Shaping a nanobody against a Shewanellaceae thioesterase-like protein

The starting design is this nanobody: QVQLQESGGGVVGPGGSLRLACAFSGRDFEKYAMAWFRQTPGEERDFVAAITPILDITSYGDFVEGRFTITRDNAKNTVNLQMNFLKPEDTADYYCAAGYLPFRIEAFYYWGQGTQVTVSS

It sits against a thioesterase-like protein from Shewanellaceae: MANSNKCGTQKNSDKQENIDKLLSELQQTWYRTIPVSGFMKIMPVAYSDKEFRVTAPLEPNINLHQTMFAGSIYTLMTLTGWGMVWLQQSLADLQGDIVLVDAKVRYLAPIETAPVAKVSWPDTDMSVLSKGRRLKVKLEVKLYCGDSCCATFEGLYISKPKVSTPG

The predicted pose of the binder on its target:
Amino acid sequence: MANSNKCGTQKNSDKQENIDKLLSELQQTWYRTIPVSGFMKIMPVAYSDKEFRVTAPLEPNINLHQTMFAGSIYTLMTLTGWGMVWLQQSLADLQGDIVLVDAKVRYLAPIETAPVAKVSWPDTDMSVLSKGRRLKVKLEVKLYCGDSCCATFEGLYISKPKVSTPG
Amino acid sequence: QVQLQESGGGVVGPGGSLRLACAFSGRDFEKYAMAWFRQTPGEERDFVAAITPILDITSYGDFVEGRFTITRDNAKNTVNLQMNFLKPEDTADYYCAAGYLPFRIEAFYYWGQGTQVTVSS
Repeated sequence: MANSNKCGTQKNSDKQENIDKLLSELQQTWYRTIPVSGFMKIMPVAYSDKEFRVTAPLEPNINLHQTMFAGSIYTLMTLTGWGMVWLQQSLADLQGDIVLVDAKVRYLAPIETAPVAKVSWPDTDMSVLSKGRRLKVKLEVKLYCGDSCCATFEGLYISKPKVSTPG
Repeated sequence: QVQLQESGGGVVGPGGSLRLACAFSGRDFEKYAMAWFRQTPGEERDFVAAITPILDITSYGDFVEGRFTITRDNAKNTVNLQMNFLKPEDTADYYCAAGYLPFRIEAFYYWGQGTQVTVSS
């Protein structure tokens, strides 16, 4: 059972609720600004302990072999990394234009059910964005079918800072 | 704030149908993920169905086996569960829930009081 409003740890419930709201906002941002993500039905699952999880169903992403199309696999992992940078900026109340500038992908096994992509944050210094400098971060995304890792992705992301309004 | 009220439960014979409804009170219904869960005495709550905001992407628990359909009506602030081909195993209290993500019970922050469905042989 998820924590209700009657749970004894209201501050922790509020923090988790705000995180889940932020994930919903990320999904809306993806669908509004990257329409293919809506066609692929890419959806955030959870964020906790600096790990972000994302899924997509097989059906709109299917190939000739009734497994997930390699382009969808790549896109899912790319957006998982992008979403992680976006989440970290949002949690830090910072803004930047995020681009993927280099990537490596490995396809290890066929994907026959809806997979889960996972990425962990490497504790990169976010304050560079508030100083007008570009954020540069390398992220490793792994895509799982159950307990089996079916693909890996390493992406180099750059975020270009935006001028923030002084508080 | 957000309040949920289920209706449509009742007693039906095996193979019968019921339509559950959940009325949502509050702001921004269209931005919530909505779900149905069920619980029998002495058991944990089982996931029945969920529907996302925006694109109305649906998901179902394995035991549903294509028999149930979740829909939402953003103009009426309702979510419905059409249940067909009911089995005695479907006997449970059915709860409507609202949250932000469809895949984790912990992401559903608002719950109704439940409505009883009884499938008697």

Every structure and binding outcome here is computed, not measured. Numbering runs sequentially along each chain rather than following an antibody scheme.

The binder's CDR3 lies across a target helix carrying E17, D20, K21 and L23 and reaches a strand carrying M43 and V45. CDR2 meets target Q28, Y31, G38, K41 and M43. Each candidate is made from, and compared with, the baseline, meaning the best design so far. Replacements are always in the binder.

How do K to L at position 31, Y to G at 100, L to Y at 101 and R to Y at 104 affect recognition? Binder K31 grazes target S24, Y100 hydrogen-bonds to E17, L101 contacts D20 and L23, and R104 forms a salt bridge with D20.

Prediction: Recognition suffers greatly. No reliable pose emerges. Losing the salt bridge and an aromatic contact may contribute, but no single replacement can be blamed.

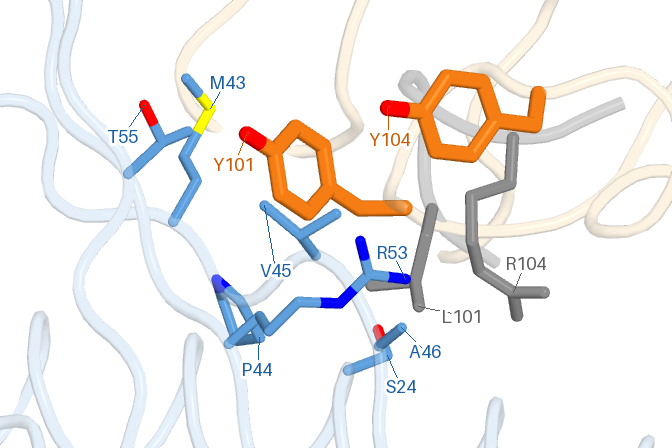
R to Y at 104 and L to Y at 101, overlaid on the earlier pose near target M43, V45 and A46, with old side chains gray, new ones orange and target residues blue. In every panel, a dashed line is a polar contact in that particular model; the description keeps to bonds found in a majority of the models.

Does Y to R at position 109 improve binding, or is it a liability? Binder Y109 rests on target E17 and D20, hydrogen-bonding to D20 and the backbone of Q16 and E17.

Prediction: It is a severe liability. The binder cannot be placed confidently. Although arginine complements acidic neighbours, this spot probably needs tyrosine's particular shape and hydroxyl.

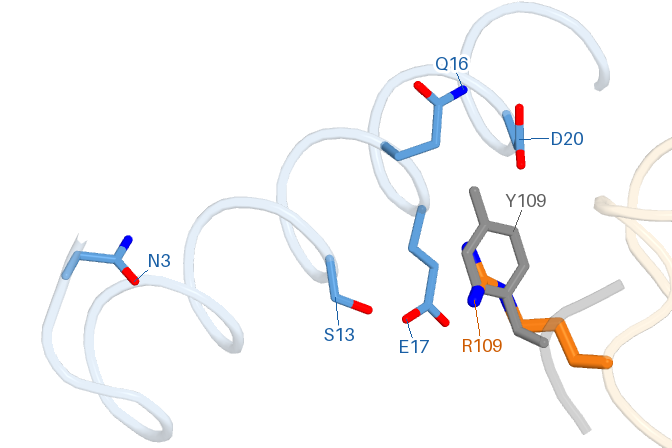
Y to R at 109, near target Q16, E17 and D20.

What's the verdict on F to V at position 103, R to K at 104, I to Y at 105 and Y to N at 109? Binder F103 contacts target M43, V45 and T55, R104 and Y109 both bond to D20, and I105 has no stable partner.

Prediction: Unfavourable, with much weaker binding. There is no trustworthy pose. Disturbing both polar links to D20 is a plausible cause.

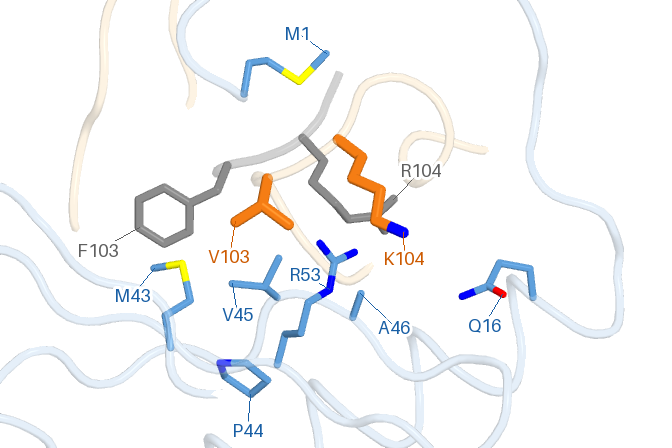
F to V at 103 and R to K at 104, near target M43, V45 and A46.

What do L to V at position 101 and F to L at 103 do to recognition? Binder L101 touches target D20 and L23, while F103 covers M43, V45 and T55.

Prediction: Recognition improves, and this candidate becomes the baseline. V101 keeps both partners and adds V45, while L103 retains only M43. The smaller pair may nestle better between helix and strand.

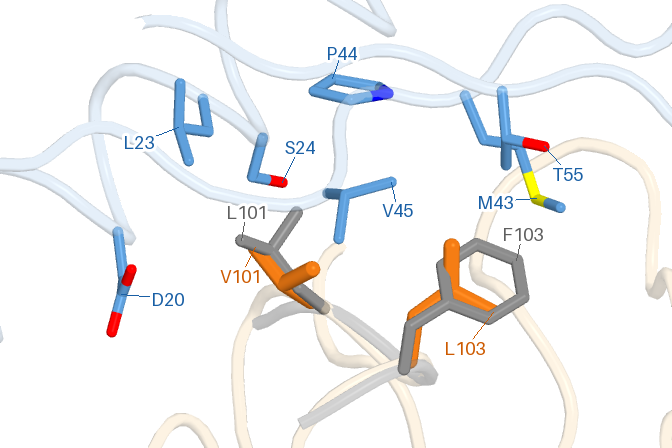
L to V at 101 and F to L at 103, near target L23, M43 and V45.

Is I to N at position 57 a help or a liability? Binder I57 leans on target K41 and M43.

Prediction: It improves binding and is carried forward. N57 contacts Y31 and K41 and hydrogen-bonds to Y31 and the G38 backbone. Binder K31 and P53 gain backbone bonds to target Q28 and Q27, though CDR3 loses some contacts. The amide likely uses polar partners that isoleucine cannot.

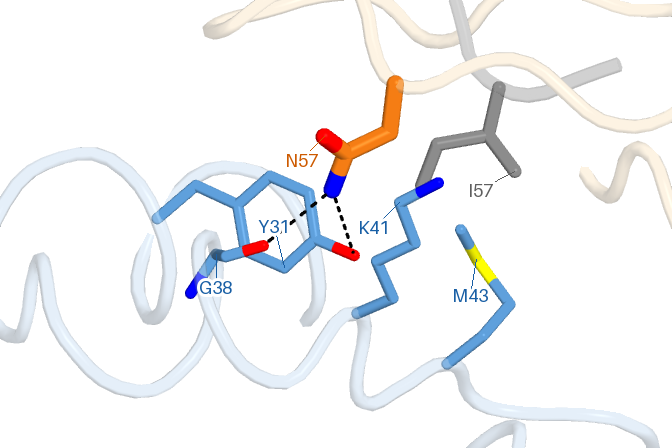
I to N at 57, near target Y31, G38 and K41.

What's the verdict on L to P at position 55, N to I at 57, V to L at 101 and L to V at 103? Binder L55 and N57 both contact target Y31 and G38, V101 touches D20, L23 and V45, and L103 meets M43.

Prediction: Unfavourable, with far weaker binding. P55 loses contact, I57 makes no hydrogen bonds, L101 trades V45 for S24, and V103 trades M43 for V45. Reversing the helpful asparagine probably contributes, and proline may distort CDR2.

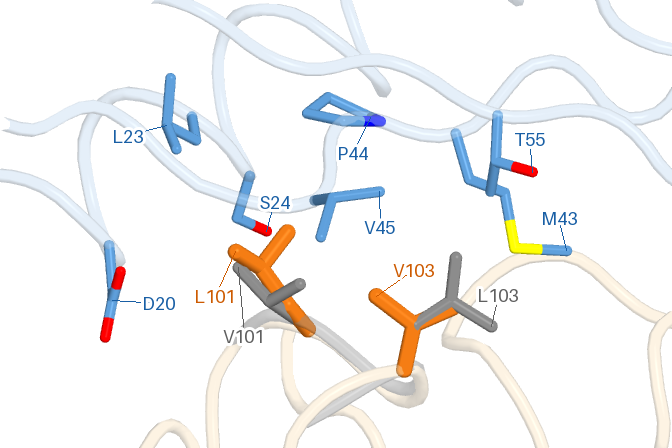
V to L at 101 and L to V at 103, near target L23, M43 and V45.

How does Y to G at position 110 affect recognition? In this baseline, binder Y110 only brushes target E17.

Prediction: Recognition suffers badly. G110 has no lasting contact, and binder P53 loses its bond to target Q27. These small changes hardly explain the drop; tyrosine may support the shape of CDR3.

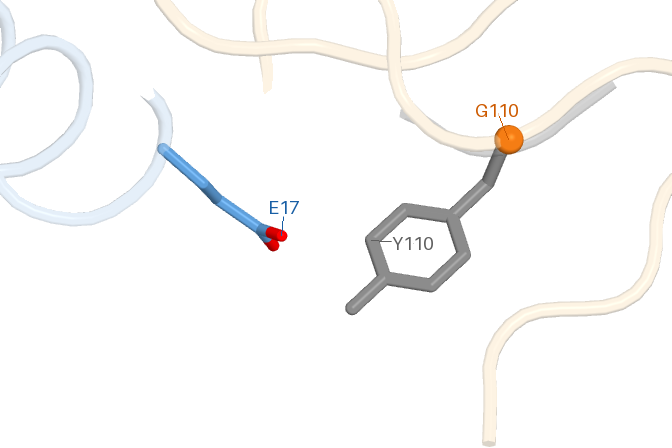
Y to G at 110, near target E17.

Does E to D at position 30 help binding or hinder it? Binder E30, in CDR1, makes no consistent target contact.

Prediction: Neither; it is about neutral, and the baseline stays. D30 also stays clear of the target, so shortening the side chain while keeping its charge presumably matters little.

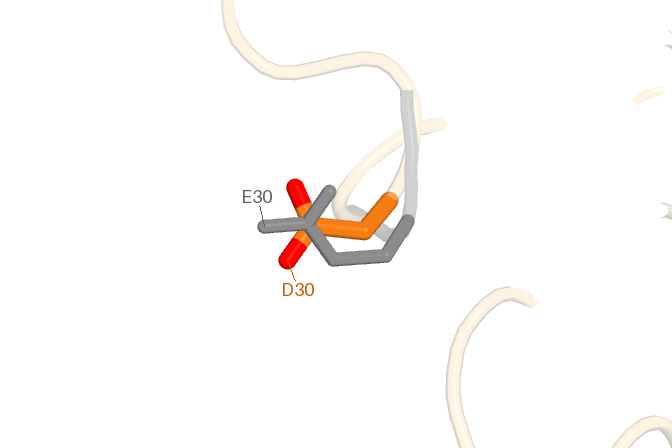
E to D at 30, with no target residue close enough to draw.

What's the verdict on P to Q at position 53? Binder P53 sits against target Q28, and its backbone hydrogen-bonds to Q27.

Prediction: Unfavourable, with weaker binding. Q53 bonds to S24 instead, and binder K31 loses its bond to Q28. Proline's rigidity may hold the loop in a way that a new hydrogen bond cannot replace.

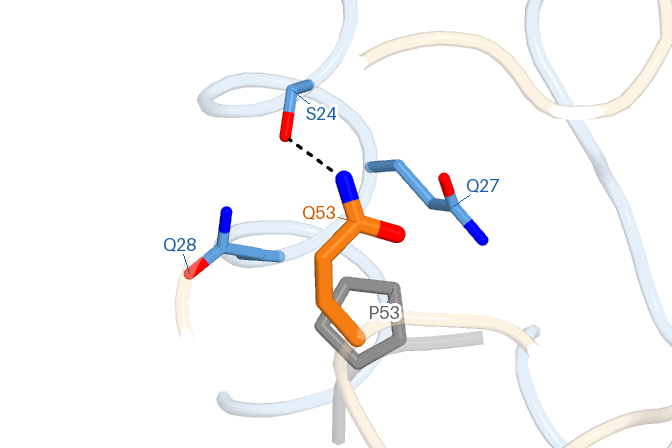
P to Q at 53, near target S24, Q27 and Q28.

What does Y to W at position 109 do to recognition? Binder Y109 lies on target E17 and D20, bonding to D20 and the E17 backbone.

Prediction: Recognition suffers greatly. W109 contacts Q16, E17 and D20 and keeps a bond to D20, but loses the backbone bond. As with arginine, the likely issue is geometry: even another aromatic does not reproduce tyrosine's fit.

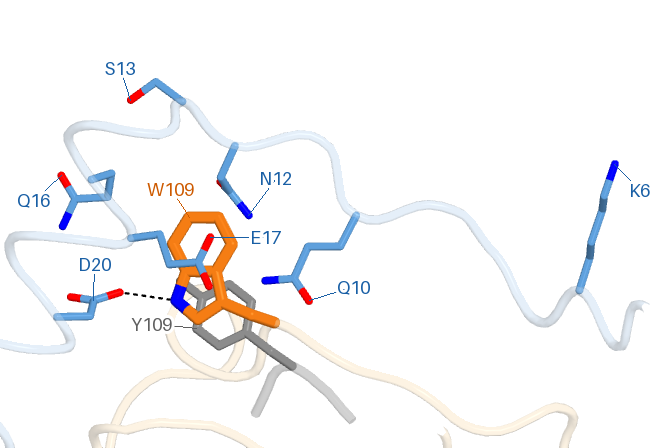
Y to W at 109, near target Q16, E17 and D20.

Are L to R at position 55, N to L at 57, L to I at 103 and Y to R at 110 an improvement or a liability? Binder L55 and N57 engage target Y31 and G38, L103 touches M43, and Y110 skims E17.

Prediction: They are a liability. R55 keeps the old partners, I103 adds V45 and R110 forms a salt bridge with E17, but L57 touches only K41. Lost CDR2 hydrogen bonds or the missing tyrosine may outweigh the gains.

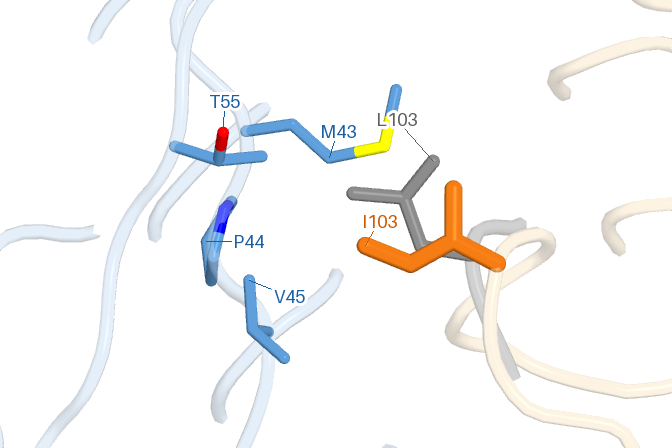
L to I at 103, near target M43 and V45.

What's the verdict on L to N at position 55, N to S at 57, Y to F at 100 and L to R at 103? Binder L55 and N57 meet target Y31 and G38, Y100 spans E17, D20, K21 and S24, and L103 contacts M43.

Prediction: Unfavourable, with much weaker binding. N55 scarcely reaches Y31, S57 and R103 lose contact, and F100 lets go of E17. The interface thins in both loops, and a charge at 103 probably suits the nonpolar patch poorly.

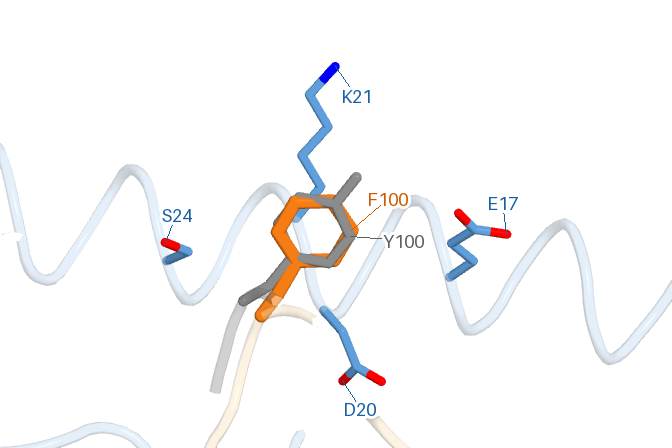
Y to F at 100, near target E17, D20, K21 and S24.

How do L to G at position 55, N to W at 57, L to V at 103 and I to R at 105 affect recognition? Binder L55 touches target Y31 and G38, N57 bonds to both, L103 meets M43, and I105 has no regular partner.

Prediction: Recognition improves, making this the baseline. W57 spreads over Y31, K41 and M43, and V103 contacts M43 and V45, while G55 and R105 make no stable contact. Binder D56 now bonds to Q27 and touches Y31, although binder K31 and P53 lose their backbone bonds. Glycine may let the loop rearrange around the large ring, but the credit belongs to the group.

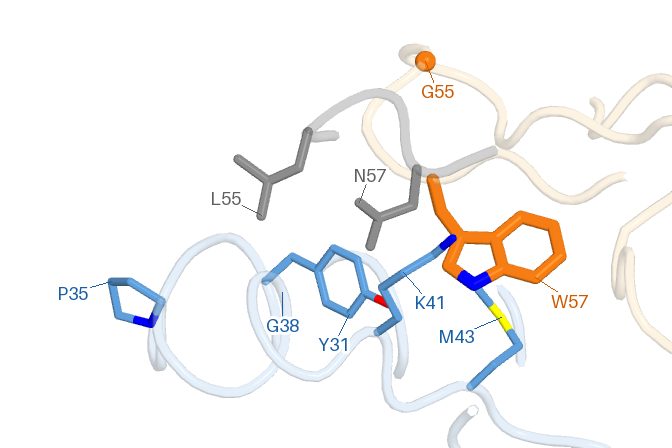
N to W at 57 and L to G at 55, near target Y31, K41 and M43.

Does T to P at position 52 improve binding, or is it a liability? Binder T52 lightly touches target Q27 and M43.

Prediction: It is a major liability. P52 makes no lasting contact and the pose shifts: D56 and W57 leave Y31, and D56 loses Q27. Proline probably disrupts the backbone that presents them.

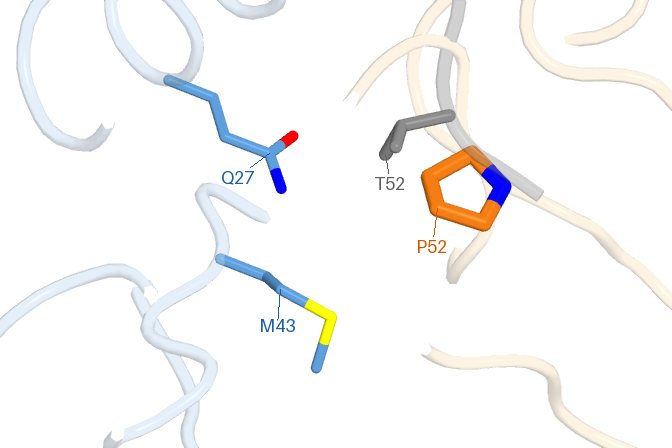
T to P at 52, near target Q27 and M43.

What's the verdict on D to G at position 56, W to Q at 57, V to L at 101 and Y to F at 110? Binder D56 bonds to target Q27, W57 covers Y31, K41 and M43, V101 touches D20, L23 and V45, and Y110 now bonds to E17.

Prediction: Unfavourable, with far weaker binding. G56, Q57 and F110 all disengage, and L101 reaches only S24. Binder T58, P102 and V103 also lose contacts, suggesting that the whole interface loosens.

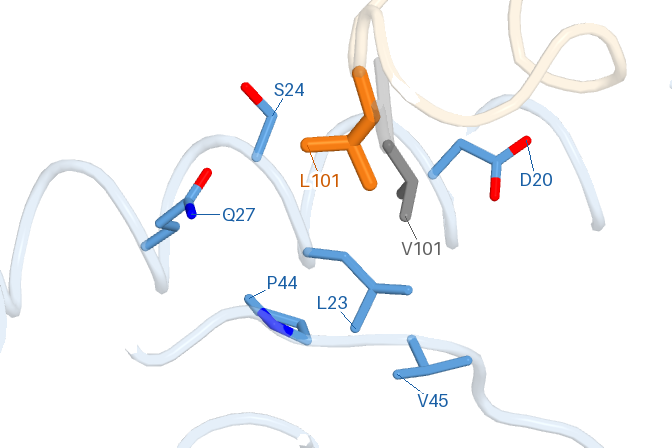
V to L at 101, near target D20, L23, S24 and V45.

The best design carries G55, W57, V101, V103 and R105. Its modelled interface is confident, and it is predicted to bind far better than the start: QVQLQESGGGVVGPGGSLRLACAFSGRDFEKYAMAWFRQTPGEERDFVAAITPIGDWTSYGDFVEGRFTITRDNAKNTVNLQMNFLKPEDTADYYCAAGYVPVRREAFYYWGQGTQVTVSS

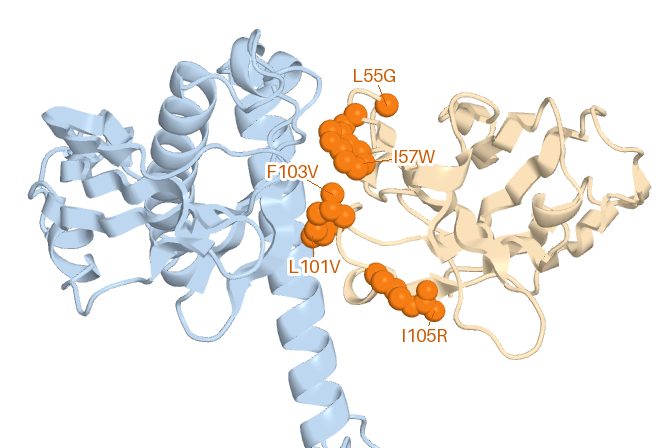
The final complex, with the target pale blue, the binder pale orange and side chains that differ from the start as orange spheres.

At the target's acidic E17 and D20, the predictions favor tyrosines at binder positions 100, 109 and 110, with R104 forming a salt bridge to D20 and bonding to the V45 backbone. The individual evidence is clearest for Y109 and Y110. Against the nonpolar target residues L23, M43 and V45, they favor compact hydrophobic side chains at binder positions 101 and 103, alongside P102.

Near target Y31 and K41, binder position 57 does well with either a hydrogen-bonding asparagine or, in the best combination, a broad tryptophan. That tryptophan is flanked by D56, bonding to target Q27, and T58, whose backbone bonds to K41. The predictions argue against arginine or tryptophan at binder position 109, glycine at 110, proline at 52 and glutamine at 53, and they show that a residue with little direct contact can still matter greatly.